How can a binder grip a helix that places greasy side chains right beside acidic ones? The target, a response regulatory domain-containing protein from Rhizobiaceae, poses this problem. Covering hydrocarbon is generally favorable, but stripping water from a neighboring carboxylate is costly unless the binder supplies a polar partner.

Target sequence: MPETKTILVLEDDGLLAMDMEDFLLDEGYAVLGPFSTITRALEALGKAAVDFAIVDLNLNGLFSFPVIDALQERGIPLIVCSGYAELPEIKARLSGLPLLPKPWNAARLSSLIETVFINGTQAS

Starting nanobody (VHH): QLQLVESGGGLVQAGGSMRLSCAASRNFGIPKMGWHRQAPGKQRELVAKIGRRRTGYADSVKGRFTISRDNTKNTVYLQMNSLKVEDTAVYYCAALDSLTGQTYWGQGTQVTVSS

Computed backbone of the complex, before any changes:
């Protein structure tokens, strides 16, 4: 019986969230979410086992660092979707995290999942 | 270049029905598509979405609105029933190209619900 990994998804854009979910389901993952808010993602993280996470950095003007920090504290590997990677303060805060530039596509995401989730544990 | 053209808007009495159409200028596979709306002085909000696996709706329209697609016509529809005055807005069609991650928007169609 195959072991299905669960990926938490935090993305506030409804079409992008649906697109991400469809891709992950096609790849054989279970999806927790997609959630559109920090609060809902943190609530779910407290209630369910999560193997990996893909989180958008900017949620309607709020940075998702509370979720990122919680995932790192629990040792859950994550990928951060970012359009703000070029800002110095944000870039410093994201140092060492796998980044998925927005707009993402299937090829970029597939490559990162292979590198970050399949071939190794999140770099500390 | 992809173009989305909305049609079907207009004036309708509360409790009535209306169907919006969004035609794409070319076939680009099975994209994620959606309807958004923007009332005067409010932020644009997602109303309904349709993808390969499922549809989704905002809570405020659930049970009253239905999104559907006719792939032979490259057209997405929004059937709006039991319309309320608060449904008055400009309705925008959007399409996400999963290959590029690019979102395309129509110019919008006005829906006005009178009491």
């Amino acid at each position: 019986m195959p072991e299905t990994k669960t990926i938490l998804v935090l993305e506030d854009d409804g079409l992008l969230a649906m697109d991400m979910e469809d891709f992950l389901l096609d790849e054989g993952y279970a999806v927790l979410g997609p959630f559109s808010t920090i609060t809902r993602a943190l609530e779910a993280l407290g209630k369910a086992a999560v193997d990996f996470a893909i989180v958008d950095l900017n949620l309607n003007g709020l940075f998702s660092f509370p979720v990122i920090d919680a995932l790192q504290e629990r040792g859950i590997p994550l990928i951060v979707c970012s359009g703000y990677a070029e800002l110095p303060e944000i870039k410093a805060r994201l140092s060492g995290l796998p980044l998925l530039p927005k707009p993402w596509n299937a090829a970029r995401l597939s490559s990162l999942i292979e590198t970050v989730f399949i071939n190794g544990t999140q770099a500390s | 270049q992809l173009q989305l053209v909305e049609s079907g808007g207009g004036l309708v009495q509360a409790g009535g029905s209306m169907r919006l159409s969004c035609a794409a200028s070319r076939n680009f596979g099975i994209p994620k598509m959606g309807w958004h709306r923007q009332a005067p002085g409010k932020q644009r909000e997602l109303v309904a979405k349709i993808g390969r696996r499922r549809t989704g709706y905002a809570d405020s329209v659930k049970g009253r609105f239905t999104i559907s697609r006719d792939n032979t016509k490259n057209t997405v529809y929004l059937q709006m029933n039991s319309l309320k005055v608060e449904d008055t807005a400009v309705y925008y069609c959007a399409a996400l190209d999963s290959l590029t991650g690019q979102t395309y928007w129509g110019q919008g169609t006005q829906v006005t619900v009178s009491s």

Numbering runs sequentially along each chain, not by an antibody scheme. The target helix presents Leu15, Leu16, Met18 and Leu25 among the acids Asp19, Glu21, Asp22 and Asp26, with Asp13, Pro103 and Trp104 in nearby loops. The binder initially meets it with Lys32 in CDR1; Lys49, Arg52, Arg53 and Arg54 in CDR2; and Leu96 and Ser98 in CDR3.

All structures and effects here are computed predictions, untested by experiment. Each round applies swaps to the baseline, the best design so far.

## Round 1: Positions 32, 54 and 99

With arginine in place of Lys32, serine in place of Arg54 and arginine in place of Leu99, the nanobody is predicted to bind more loosely. In the baseline, Lys32 pairs with target Asp19 and Asp22, and Arg54 with target Glu21 and Asp22, while Leu99 hardly participates. Serine cannot keep such salt bridges, but the variant has no reliable modelled position and the cause remains uncertain.

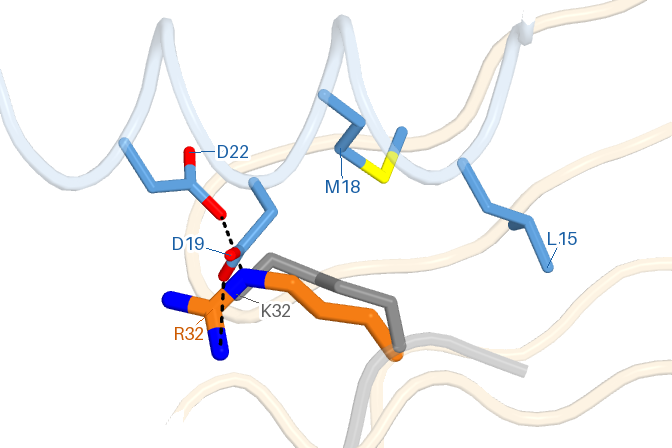
Arginine in place of Lys32 near target Leu15, Met18, Asp19 and Asp22, with the old side chain gray, the new one orange and target residues blue. These views use one predicted model apiece and draw its polar contacts as dashes; a bond that most other predictions lack is treated as absent in the text.

## Round 2: Positions 34, 50 and 53

Introduced into the baseline, arginine in place of Gly34, tryptophan in place of Ile50 and lysine in place of Arg53 produce a large predicted loss in binding. Gly34 and Ile50 only graze target Leu15 and Met18, respectively, whereas Arg53 bridges to target Asp22 and Asp26. No dependable complex emerges, so crowding and weakened ion pairs are only possible explanations.

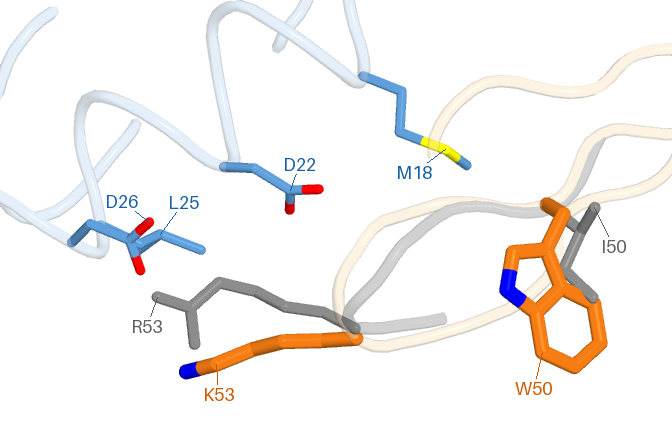
Lysine in place of Arg53 and tryptophan in place of Ile50, overlaid on the earlier pose near target Met18, Asp22, Leu25 and Asp26.

## Round 3: Position 34

For arginine in place of Gly34 alone, predicted affinity falls. The variant cannot be placed with confidence, but a long, charged side chain plausibly fits poorly where glycine sat beside target Leu15.

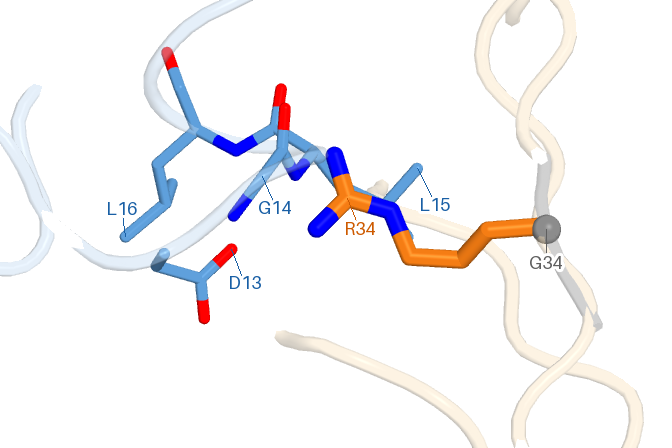
Arginine in place of Gly34, overlaid on the earlier pose near target Asp13, Gly14, Leu15 and Leu16.

## Round 4: Position 98

Incorporating lysine in place of Ser98 is expected to leave affinity about the same. A hydrogen bond to target Asp19 becomes a salt bridge with some packing, perhaps repaying only the cost of desolvating the charges. The starting design remains the baseline.

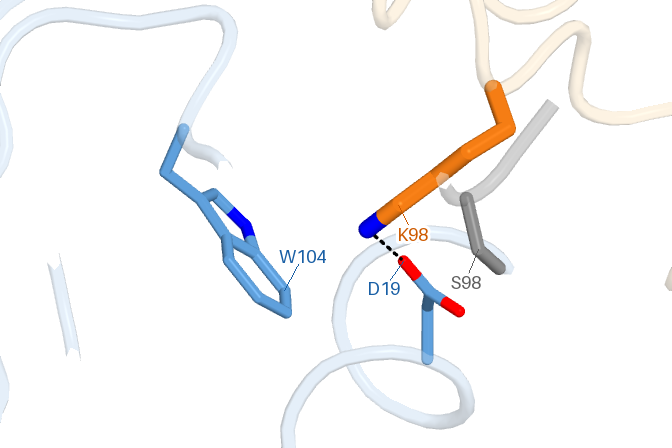
Lysine in place of Ser98 near target Asp19 and Trp104.

## Round 5: Positions 32 and 96

With methionine in place of Lys32 and lysine in place of Leu96, the nanobody is predicted to bind more loosely. Its placement is uncertain, but chemistry suggests two liabilities. Methionine removes a charge facing target Asp19 and Asp22, and lysine adds one where leucine lay against target Leu15 and Leu16.

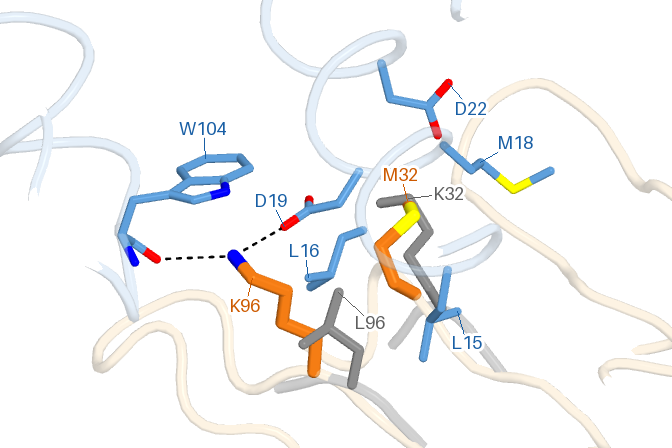
Methionine in place of Lys32 and lysine in place of Leu96 near target Leu15, Leu16, Asp19 and Asp22.

## Round 6: Position 52

Introduced into the baseline, glutamate in place of Arg52 produces a predicted gain in binding and is carried forward. The local contacts do not explain this: a salt bridge to target Asp26 disappears, and the new carboxylate sits near target Asp22, a like charge. Elsewhere, binder Thr103 gains a hydrogen bond to target Asp13, so the benefit may be indirect.

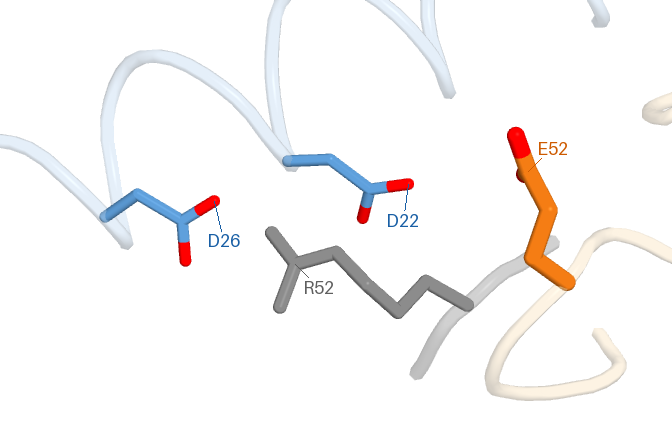
Glutamate in place of Arg52 near target Asp22 and Asp26.

## Round 7: Positions 51 and 101

For methionine in place of Gly51 with tyrosine in place of Gly101, computed affinity falls sharply. Gly51 only brushes target Met18, as Gly101 does target Leu16 and Pro103. Either glycine might provide needed room or backbone flexibility, but the variant yields no trustworthy structure to settle this.

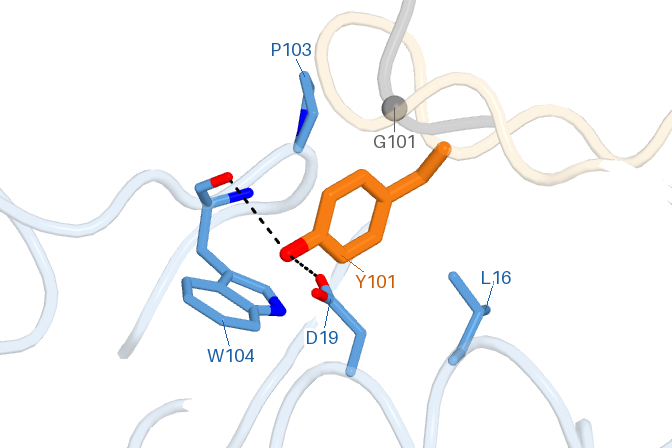
Tyrosine in place of Gly101 near target Leu16, Asp19, Pro103 and Trp104.

## Round 8: Position 32

Incorporating arginine in place of Lys32 on its own is expected to reduce affinity greatly. Lysine lies along target Met18 and pairs with Asp19 and Asp22, while the arginine variant finds no convincing binding mode. Since charge is conserved, the broader guanidinium group is probably a poor fit.

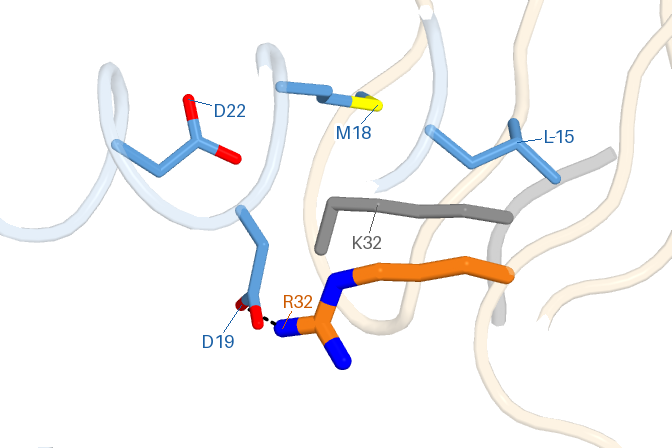
Arginine in place of Lys32 near target Leu15, Met18, Asp19 and Asp22.

## Round 9: Positions 96 and 101

With tryptophan in place of Leu96 and arginine in place of Gly101, the nanobody is predicted to bind more tightly. The larger ring keeps leucine's contact with target Leu15 and Leu16, though not Asp19. Arg101 rests against target Pro103 and hydrogen-bonds to the backbone of target Trp104. Together these apparently outweigh the lost salt bridge between binder Lys32 and target Asp22. Both swaps enter the baseline, their separate contributions unknown.

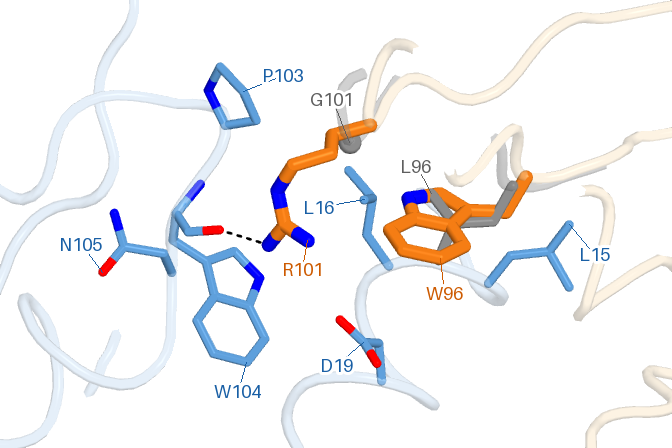
Tryptophan in place of Leu96 and arginine in place of Gly101 near target Leu15, Leu16, Pro103 and Trp104.

## Round 10: Positions 32 and 54

Introduced into the baseline, isoleucine in place of Lys32 and tyrosine in place of Arg54 produce a large predicted loss in binding. The new contacts are unresolved. Neither neutral side chain can replace the former salt bridges to target Asp19, Glu21 and Asp22, which may account for the loss.

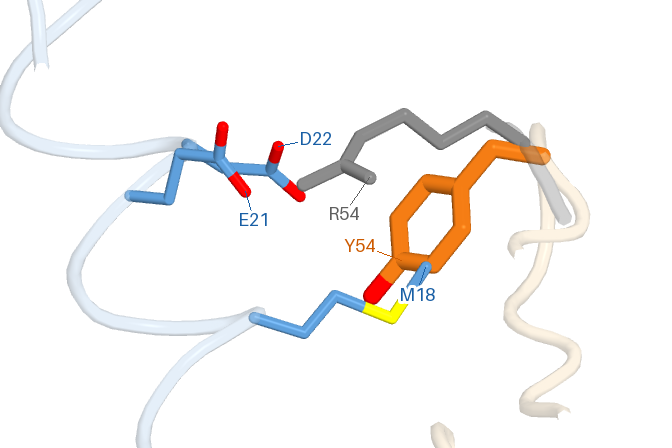
Tyrosine in place of Arg54, overlaid on the earlier pose near target Met18, Glu21 and Asp22.

## Round 11: Positions 32 and 49

For tyrosine in place of Lys32 with leucine in place of Lys49, predicted affinity falls steeply. Tyr32 preserves lysine's packing but trades the salt bridge with target Asp19 for hydrogen bonds to Asp19 and Asp22. Leu49 still touches target Met18 and adds Gly14. These contacts seem insufficient to offset removing two positive charges beside an acidic helix.

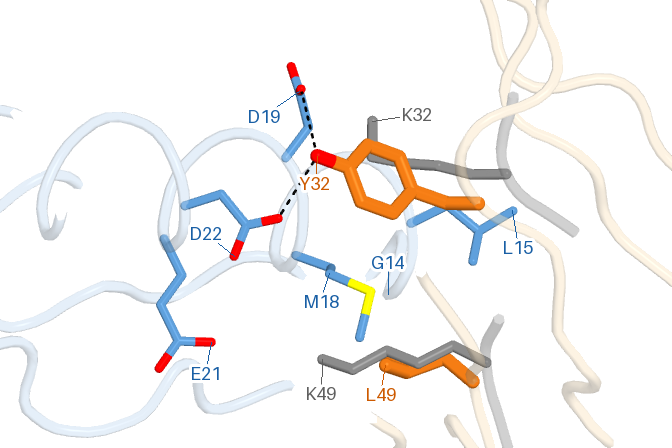
Tyrosine in place of Lys32 and leucine in place of Lys49 near target Gly14, Met18, Asp19 and Asp22.

## Round 12: Positions 31, 49 and 52

Incorporating isoleucine in place of Pro31, leucine in place of Lys49 and arginine in place of Glu52 is expected to reduce affinity. Position 31 makes no lasting contact either way, Leu49 spreads over target Gly14, Leu15 and Met18, and Arg52 recovers its bridge to target Asp26. The binder shifts, gaining salt bridges to target Asp22, while its Lys32, His36 and Gln43 lose contacts with target Leu15, Gly14 and Thr37, respectively. Extra ion pairs evidently do not guarantee a better prediction.

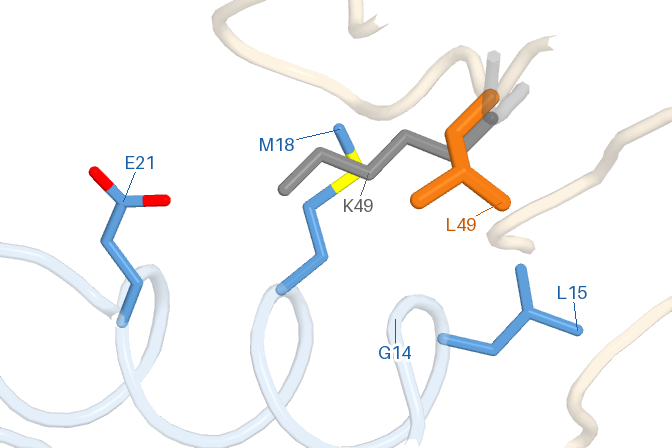
Leucine in place of Lys49 near target Gly14, Leu15, Met18 and Glu21.

## Round 13: Positions 32, 53 and 100

With glutamine in place of Lys32, lysine in place of Arg53 and valine in place of Thr100, the nanobody is predicted to bind far more loosely. Glutamine forfeits the ion pair with target Asp19, and lysine may reach target Asp26 less well than arginine. Thr100 only skims target Pro103. Without a reliable complex, these explanations stay tentative.

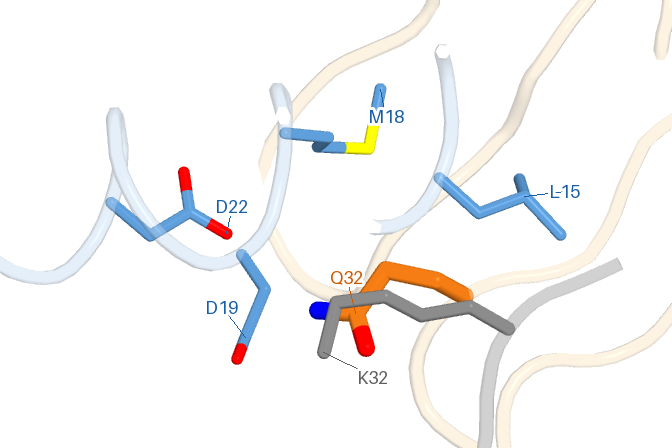
Glutamine in place of Lys32 near target Leu15, Met18, Asp19 and Asp22.

## Round 14: Position 49

Introduced alone, leucine in place of Lys49 produces a predicted loss in binding, so the round 9 baseline stands. Leucine extends contact from target Met18 to Gly14 and Leu15, but binder Lys32 loses its hold on that same Leu15. The swap may merely redistribute packing while sacrificing a useful charge.

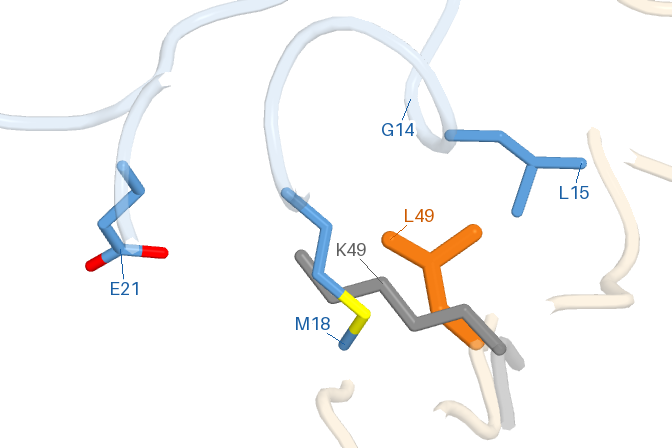
Leucine in place of Lys49 near target Gly14, Leu15, Met18 and Glu21.

## Round 15: Positions 32, 49 and 103

For tyrosine in place of Lys32, leucine in place of Lys49 and tyrosine in place of Thr103, predicted affinity rises, and all three enter the baseline. Tyr103 keeps threonine's hydrogen bond to target Asp13 and also reaches target Leu15, where Tyr32 and Leu49 both pack. Tyr32 hydrogen-bonds to target Asp22, and binder Arg53 regains target Asp22 and Leu25, although binder His36, Gln43 and Arg44 lose contacts.

Only Tyr103 distinguishes this variant from that of round 11, so in this background it turns a large predicted loss into a gain. It may do so by completing a hydrophobic cluster around target Leu15.

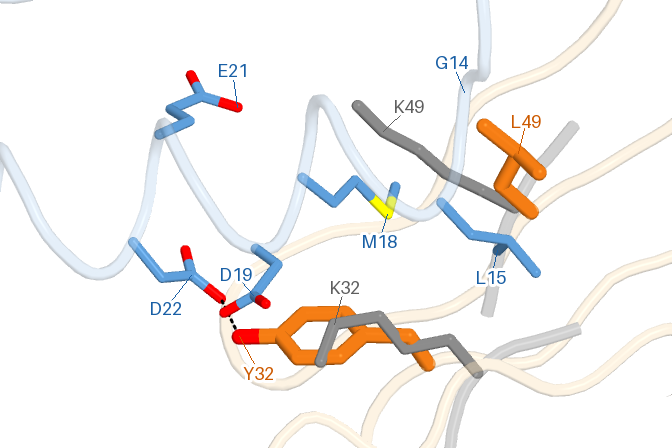
Tyrosine in place of Lys32 and leucine in place of Lys49 near target Gly14, Leu15, Met18, Asp19 and Asp22.

## Round 16: Positions 50, 96 and 101

Incorporating glutamine in place of Ile50, phenylalanine in place of Trp96 and leucine in place of Arg101 is expected to reduce affinity greatly. Position 50 stays marginal, and the other two still pack against the target. However, phenylalanine lacks the hydrogen bond that Trp96 now donates to target Asp19. Leucine loses arginine's salt bridge to that acid and its hydrogen bond to the backbone of target Trp104. Covering Asp19 while removing these polar partners is a likely cost.

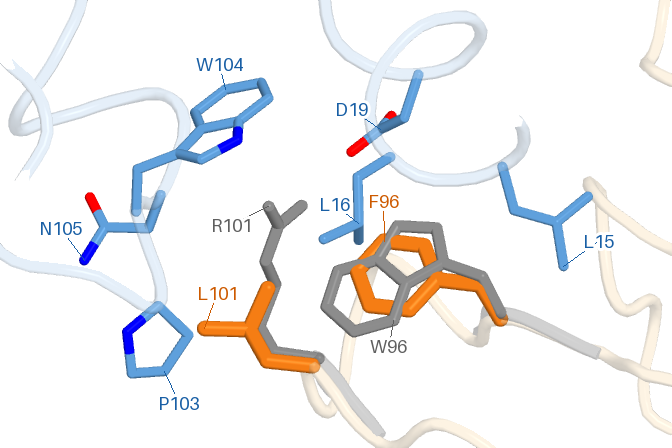
Phenylalanine in place of Trp96 and leucine in place of Arg101 near target Leu15, Leu16, Asp19, Pro103 and Trp104.

## What the target asks of a binder

The best design comes from round 15. It carries Tyr32, Leu49, Glu52, Trp96, Arg101 and Tyr103, has a confidently modelled interface, and is predicted to bind far better than the start.

Final sequence: QLQLVESGGGLVQAGGSMRLSCAASRNFGIPYMGWHRQAPGKQRELVALIGERRTGYADSVKGRFTISRDNTKNTVYLQMNSLKVEDTAVYYCAAWDSLTRQYYWGQGTQVTVSS

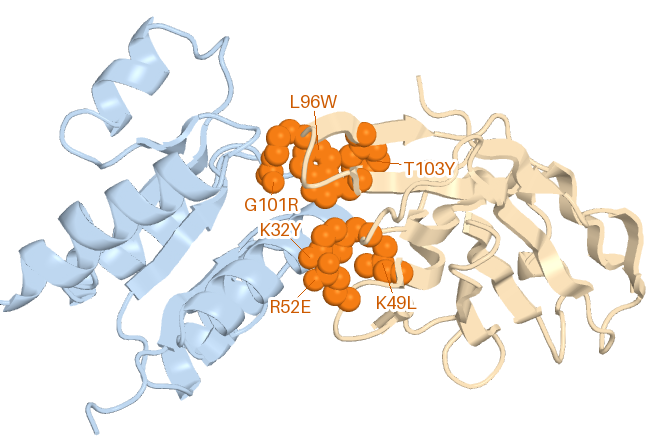
The final complex, with the target pale blue, the binder pale orange and side chains that differ from the start as orange spheres.

The predictions favor covering target Leu15, Leu16 and Met18 with aromatic side chains that also hydrogen-bond to the neighboring acids. Binder Tyr32 serves target Asp22, Trp96 serves Asp19, and Tyr103 serves Asp13. Arginines surround this core: binder Arg53 pairs with target Asp22 and Asp26, Arg54 with Glu21, and Arg101 with Asp19 and the Trp104 backbone. Framework Asp59 adds a salt bridge to target Arg40.

Positive charge is not favored everywhere, since glutamate outperforms arginine at binder position 52 and lysine brings no clear gain at 98. The predictions argue against arginine at 32 or 34, against enlarging Gly51 and Gly101 together with methionine and tyrosine, and against combinations that strip polar partners from the target's acids. They favor keeping lysine at binder positions 32 and 49 unless Tyr32 and Leu49 arrive together with Tyr103.